The binder covers a patch of an HMA domain-containing protein from Actinomycetes, where helices bearing glutamates, a histidine and a glutamine lie beside glycine-containing loops. It is an 87-residue minibinder that meets this surface with its second and third helices.

Target: MDTTTDASAPVNAATDASLVEASFGVAGMTCGNCVAHVTQELTAIDGVDAVEVDLVNGGVSGVTVRSRAPISDAAIAAAVEEAGYRVAER

Starting binder: PPPPPEEMTLDELRRAALQNVRLARRIARRFDSARIRRLFRWVQDNFAHLKALRDAGDHELVLMVYERIERLTRRIIRVAAEIRRRQ

Predicted structure:
């Protein structure tokens, strides 16, 4: 019952049997508050474990969502739009 | 009917943004809704950011933030309408 094996990588790796990763762009984030607003809405989607944002000030920032099940493009767009932003082409 | 936002000056954009903030505040005071309160807080955060960007003279970013304030205010209006229909 000793499971002190490396717990950091397999859970967060895409396709580690149960985790799904979605990457997309978000236009118009300009500061940390913008990131916080978008992150709050994405995290509120059922099944989301993690949100990572690579901020590009005033441009199209890269966003990655990790979840236990696939999340629809519609759910992602709705969450981003709730925060007042929009999904942009990648 | 107001001019297209891209033709507005920085001061006109700030004033138009303030009109949105005032409307959003009025709605947030009328409705006991955590969602509306969260959206209004984001409107307020964006307005503070817009003022800083205006002082820096960055017209493209001010326009971008103004349009976000407008979208958030429209969403507040839609949420309030949904709550009213259920009451």

All structures and binding effects here are a computational model's informed guesses, not measurements. Each variant is made from the incumbent, the best design so far.

## W42S/D45T

Problem: On binder helix 2, Trp42 rests against target His37, Gln40, Glu41 and Ala83, while Asp45 hydrogen-bonds to His37. Should W42S/D45T bind worse than the starting design?

Solution: Yes, it is predicted to bind far worse. No reliable complex emerges. Losing the broad ring may be responsible, though this pair cannot separate the two mutations.

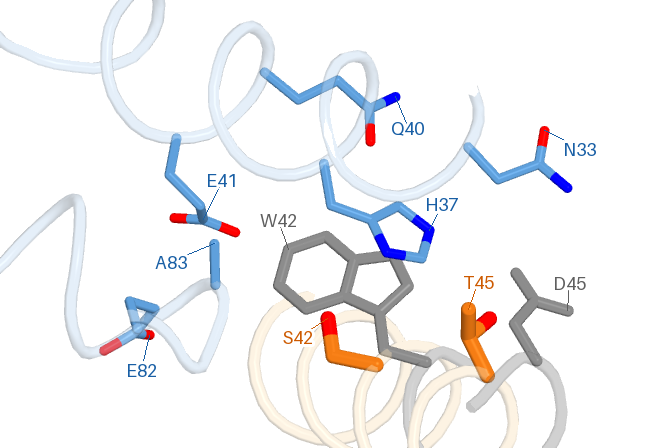
W42S/D45T near target His37, Gln40 and Glu41, with old side chains gray, new ones orange and target residues blue. Dashes in these pictures mark polar contacts in a single prediction; the text counts only contacts that most of the models share.

## W42Q

Problem: Would W42Q, replacing only that ring, make binding weaker or stronger?

Solution: Far weaker, the model predicts. The binder's placement is uncertain, and flexible, polar glutamine probably cannot cover the target helices as an aromatic ring does.

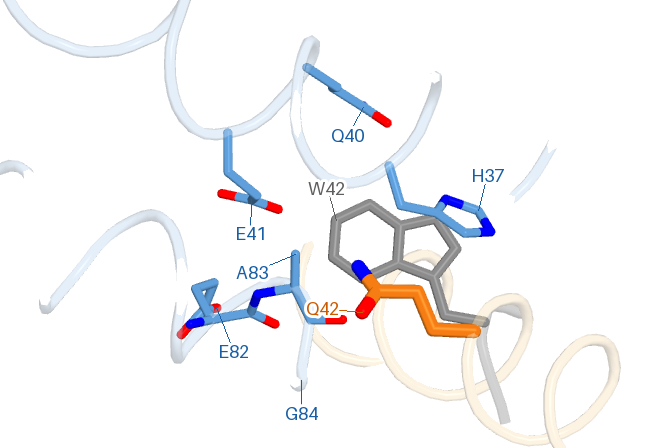
W42Q beside target His37, Gln40, Glu41 and Ala83.

## R35K/R75I

Problem: Binder Arg35 on helix 2 and Arg75 on helix 3 both form salt bridges with target Glu82. Does R35K/R75I make the binder stick better?

Solution: No, predicted binding gets worse. The docking is doubtful, perhaps because two partners of Glu82 change at once.

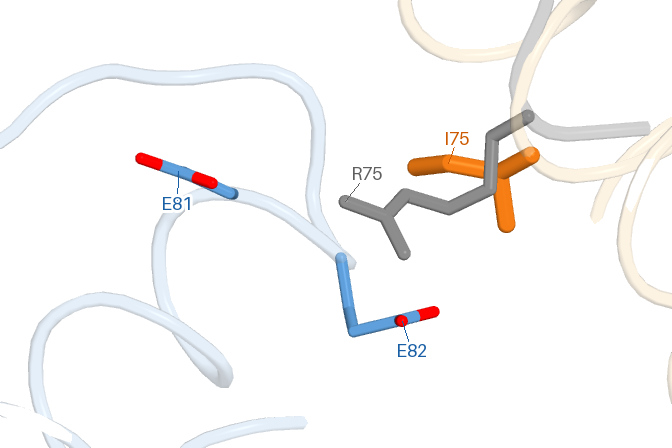
R75I beside target Glu81 and Glu82.

## D45G

Problem: Binder Asp45 lies against target His37 as well as hydrogen-bonding to it. Does D45G compromise binding?

Solution: Yes, severely in the prediction, which yields no dependable arrangement. Glycine leaves no side chain to meet the histidine and may also loosen helix 2.

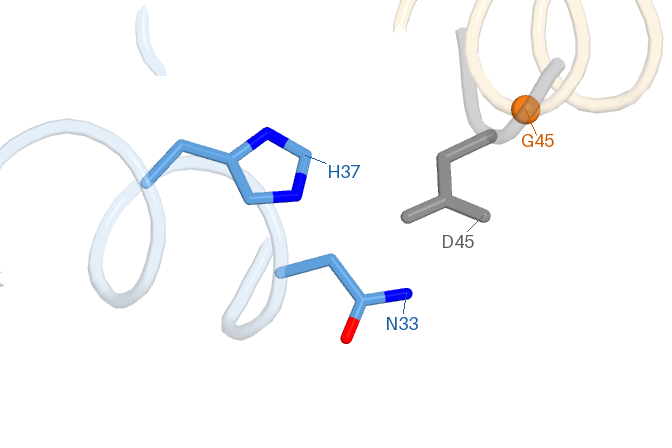
D45G near target Asn33 and His37.

## R35K

Problem: R35K alone keeps a positive charge where binder Arg35 pairs with target Glu82. Does it make a better binder?

Solution: No, a worse one is expected, with no settled placement. Arginine's reach and forked, hydrogen-bonding tip may matter beyond its charge.

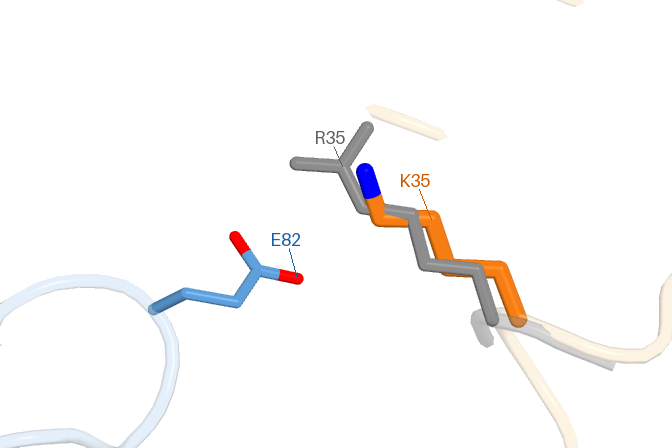
R35K beside target Glu82.

## L61Y/R75E

Problem: On binder helix 3, Leu61 grazes target Thr30 and Arg75 pairs with target Glu82. Is L61Y/R75E an upgrade?

Solution: No, a large predicted downgrade, without a trustworthy complex. The new glutamate plausibly repels Glu82, although the bulkier tyrosine could contribute.

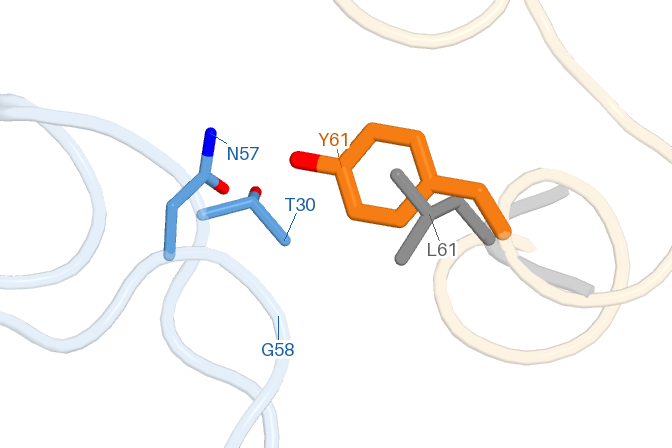
L61Y, overlaid on the earlier design's pose, near target Thr30, Asn57 and Gly58.

## M64H

Problem: Binder Met64, on helix 3, leans on target Gly28. Should M64H bind worse than the incumbent?

Solution: Yes, worse by prediction, and its contacts are unresolved. A stiff, polar ring may fit this loop less well than a nonpolar chain.

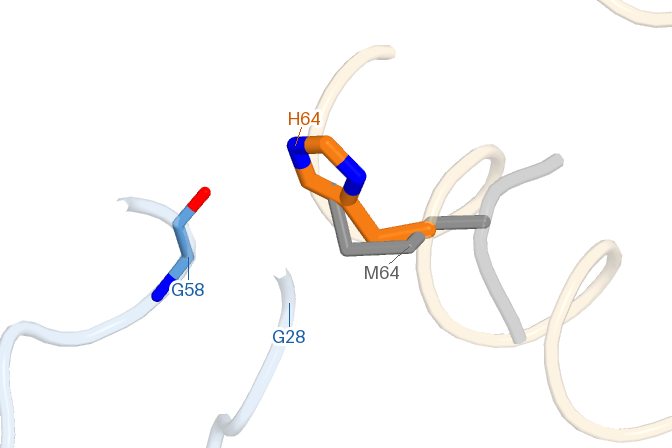
M64H near target Gly28 and Gly58.

## N46W

Problem: Binder Asn46, on helix 2, only brushes target His37 and Tyr85. Would N46W weaken or strengthen binding?

Solution: It is expected to weaken it greatly. The model finds no convincing fit, possibly because tryptophan needs more room than this spot offers.

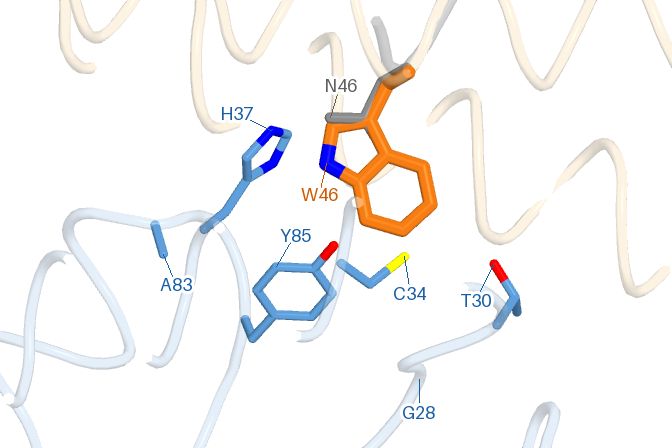
N46W, overlaid on the earlier design's pose, near target Thr30, Cys34, His37 and Tyr85.

## R71E

Problem: Binder Arg71, on helix 3, hydrogen-bonds to the backbone of target Gly84. Does R71E help the binder hold on?

Solution: No, computed binding is far worse, and the docking is uncertain. Glutamate cannot donate a hydrogen bond to a backbone carbonyl, and its charge probably suits this acidic patch poorly.

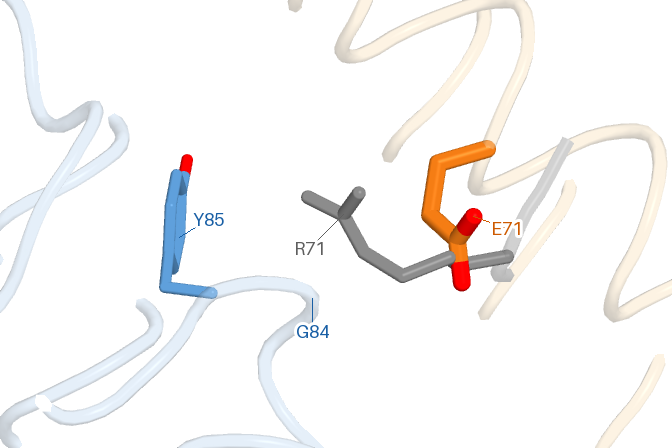
R71E beside target Gly84 and Tyr85.

## E12Q/R75N

Problem: Binder Glu12, on helix 1, has no lasting target contact, while Arg75 lies against target Glu82 in a salt bridge. Does E12Q/R75N compromise binding?

Solution: No, it is a predicted improvement and becomes the incumbent. Asn75 hydrogen-bonds to the backbone of target Glu81 and Glu82, a job that suits a short amide. Gln12 stays out of the interface, so Asn75 is the likelier cause, but neither mutation is tested alone.

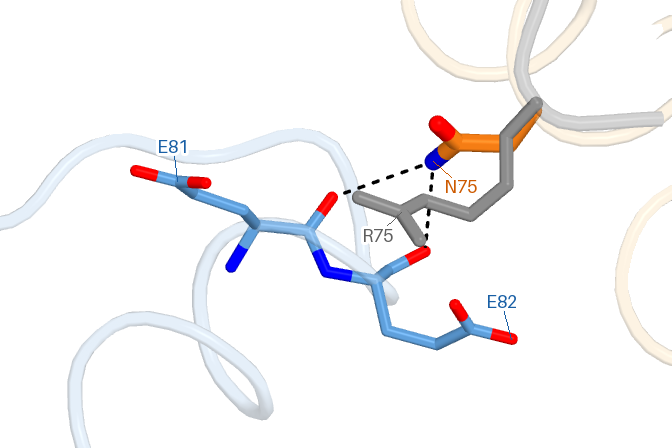
R75N beside target Glu81 and Glu82.

## R35L

Problem: Binder Arg35 still forms its salt bridge with target Glu82. Does R35L make a better binder?

Solution: No, a worse one in the model. Leucine hardly reaches Glu82, and the lost charge pairing is the likely cost.

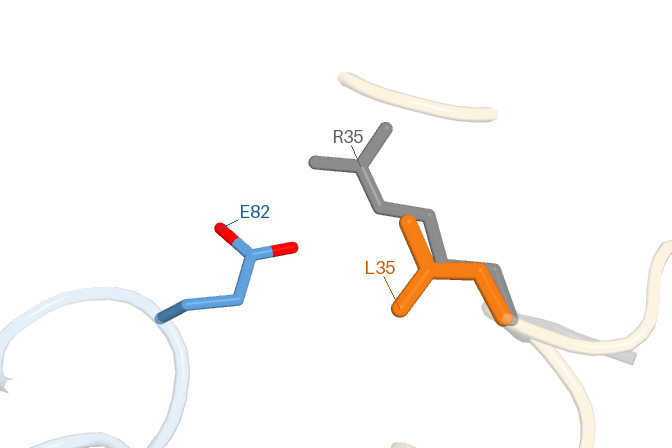
R35L near target Glu82.

## L39V

Problem: Binder Leu39, on helix 2, presses against target Glu82. Is L39V an upgrade?

Solution: No, a steep predicted downgrade, with no clear binding position. Shorter, beta-branched valine may fall short of the target, and it favors helices less.

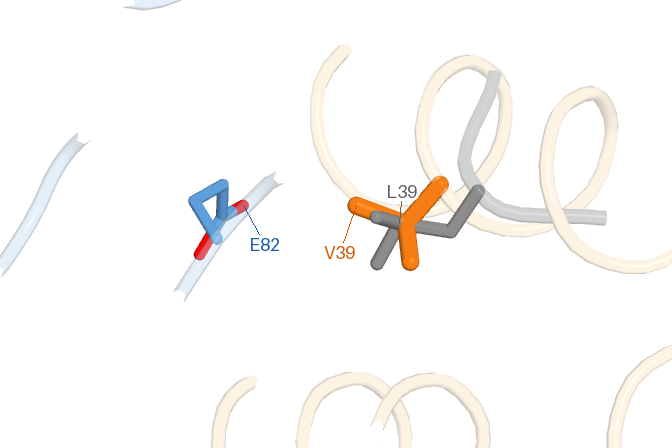
L39V near target Glu82.

## R35V/N75D

Problem: Binder Arg35 pairs with target Glu82, and Asn75 bonds to the backbone of target Glu81 and Glu82. Should R35V/N75D bind worse than the incumbent?

Solution: Yes, far worse as modelled, and the complex is poorly defined. Removing a positive charge and adding a negative one beside two glutamates could each hurt.

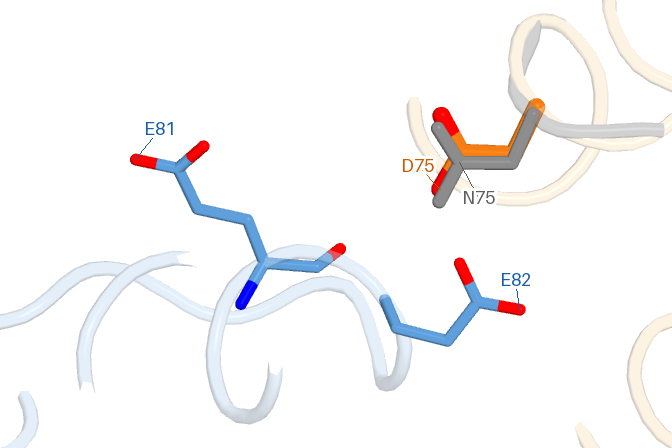
N75D, overlaid on the earlier design's pose, beside target Glu81 and Glu82.

## R35Y/H49D

Problem: On binder helix 2, His49 hydrogen-bonds to target Thr30 and touches Cys31, while Arg35 holds target Glu82. Would R35Y/H49D bind more weakly or more strongly?

Solution: Much more weakly, according to the prediction. No reliable fit appears, perhaps because anchors at both ends of the helix's contact face are disturbed together.

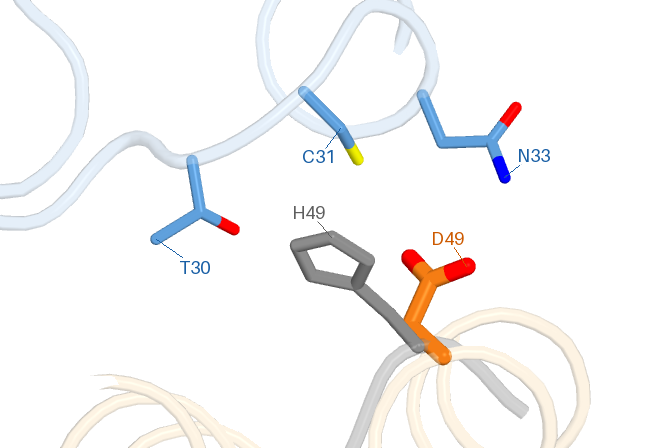
H49D near target Thr30, Cys31 and Asn33.

## W42Y

Problem: Binder Trp42 spans target His37, Gln40, Glu41 and Ala83. Does W42Y make the binder stick better?

Solution: Yes, predicted binding improves greatly, and this variant becomes the incumbent. Tyr42 keeps those contacts and adds a hydrogen bond to target Glu41, while binder Arg38 now rests on target Gln40. An aromatic ring with a polar tip seems well matched to this partly polar surface.

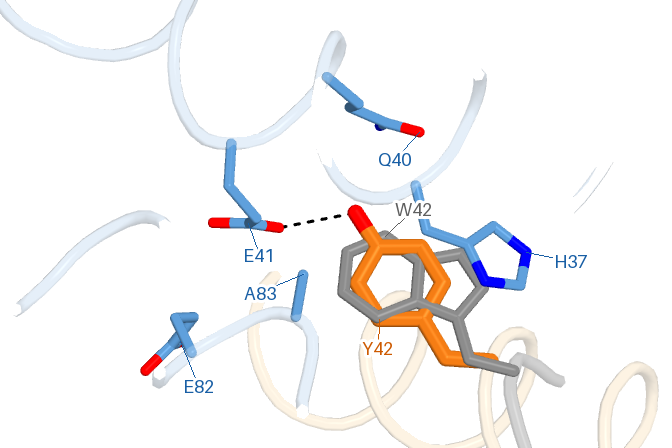
W42Y beside target His37, Gln40, Glu41 and Ala83.

## R68E

Problem: Binder Arg68, on helix 3, lies over target Gly84 and Tyr85 and hydrogen-bonds to Tyr85 and the Gly28 backbone. Does R68E compromise binding?

Solution: Yes, heavily in the model, which cannot place the binder with confidence. A negative charge against these loops is probably unfavorable.

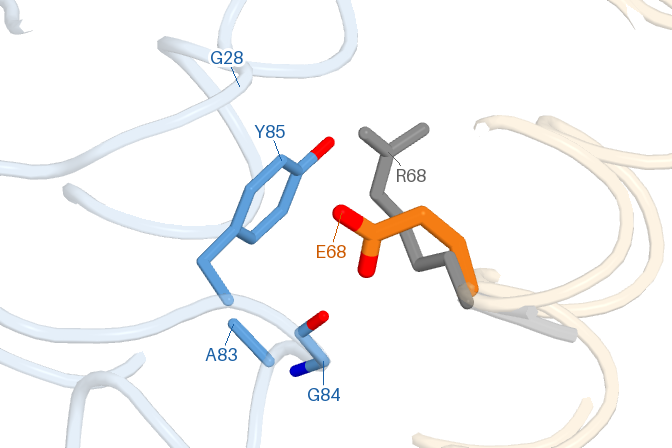
R68E, overlaid on the earlier design's pose, near target Gly28, Gly84 and Tyr85.

## R68V

Problem: R68V replaces the same arginine, which contacts target Gly28, Gly84 and Tyr85. Does it make a better binder?

Solution: Yes, it is predicted to, and it becomes the incumbent. Val68 gives up the hydrogen bonds but still sits against Gly84 and Tyr85, and binder Arg71 now settles onto Gly84 too. A compact nonpolar side chain may allow a snugger fit.

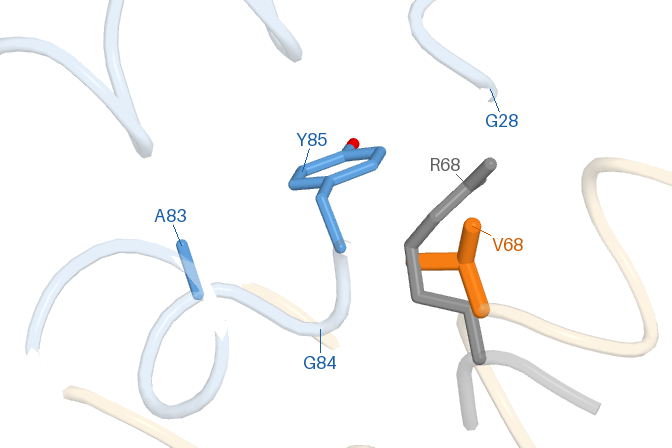
R68V near target Gly28, Gly84 and Tyr85.

## R54K/M64I

Problem: Binder Arg54, on helix 2, makes no consistent target contact, while Met64 touches target Gly28 and Gly58. Is R54K/M64I an upgrade?

Solution: No, more of a predicted sidegrade, so the incumbent stays. Ile64 meets both glycines plus target Thr30, and Lys54 remains uninvolved. Either nonpolar side chain appears adequate at position 64.

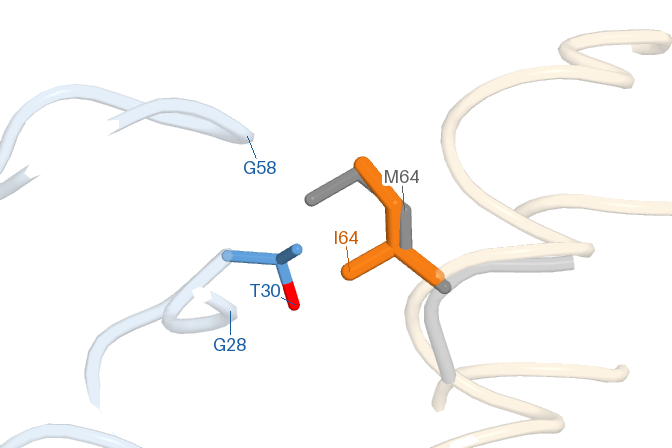
M64I near target Gly28, Thr30 and Gly58.

## D45T

Problem: Binder Asp45 still touches and hydrogen-bonds to target His37. Should D45T bind worse than the incumbent?

Solution: No, it is expected to bind about as well, and it is not carried forward. Thr45 loses the hydrogen bond but nestles against target Asn33 and His37, which may compensate. This hints that W42S drove the loss in W42S/D45T, although the surrounding design has since changed.

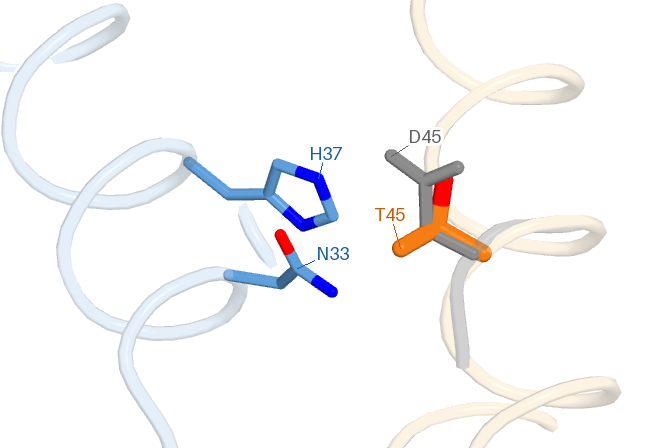
D45T beside target Asn33 and His37.

## The final design

The best design carries E12Q/W42Y/R68V/R75N. It is predicted to bind far better than the start, with a confidently modelled interface.

Final binder: PPPPPEEMTLDQLRRAALQNVRLARRIARRFDSARIRRLFRYVQDNFAHLKALRDAGDHELVLMVYEVIERLTRNIIRVAAEIRRRQ

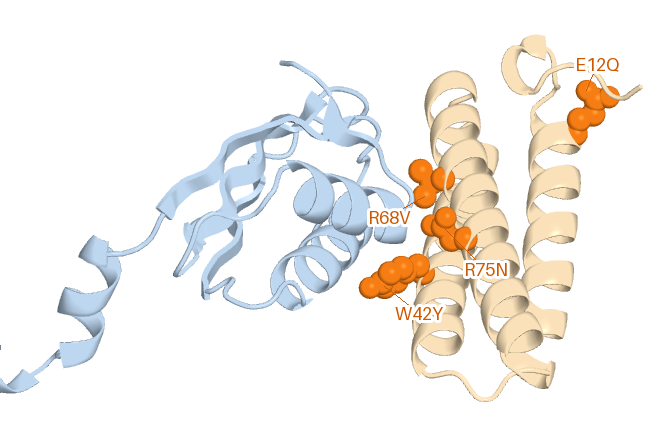
The final complex, with the target pale blue, the binder pale orange and side chains that differ from the start as orange spheres.

## What this target wants

On binder helix 2, the predictions favor an aromatic residue at 42, preferably tyrosine, which in the final design hydrogen-bonds to target Gln40 and Glu41. Binder arginines at 35, 38 and, on helix 3, 78 pair with target Glu82, and even lysine falls short at 35. Leucine is favored at 39, and aspartate or threonine at 45 to meet target His37. Binder His49 seems worth keeping, though it is never changed alone.

On helix 3, they favor nonpolar side chains against the target's loops: methionine or isoleucine at 64 and valine at 68. Beside these belong hydrogen-bond donors to the target backbone, Arg71 and Asn75.

The predictions argue against small or flexible polar residues at 42, glycine at 45, valine at 39, tryptophan at 46 and histidine at 64. New negative charges at the interface look especially risky: every variant that adds one, at 49, 68, 71 or 75, is predicted to bind far worse, although only 68 and 71 are tested singly.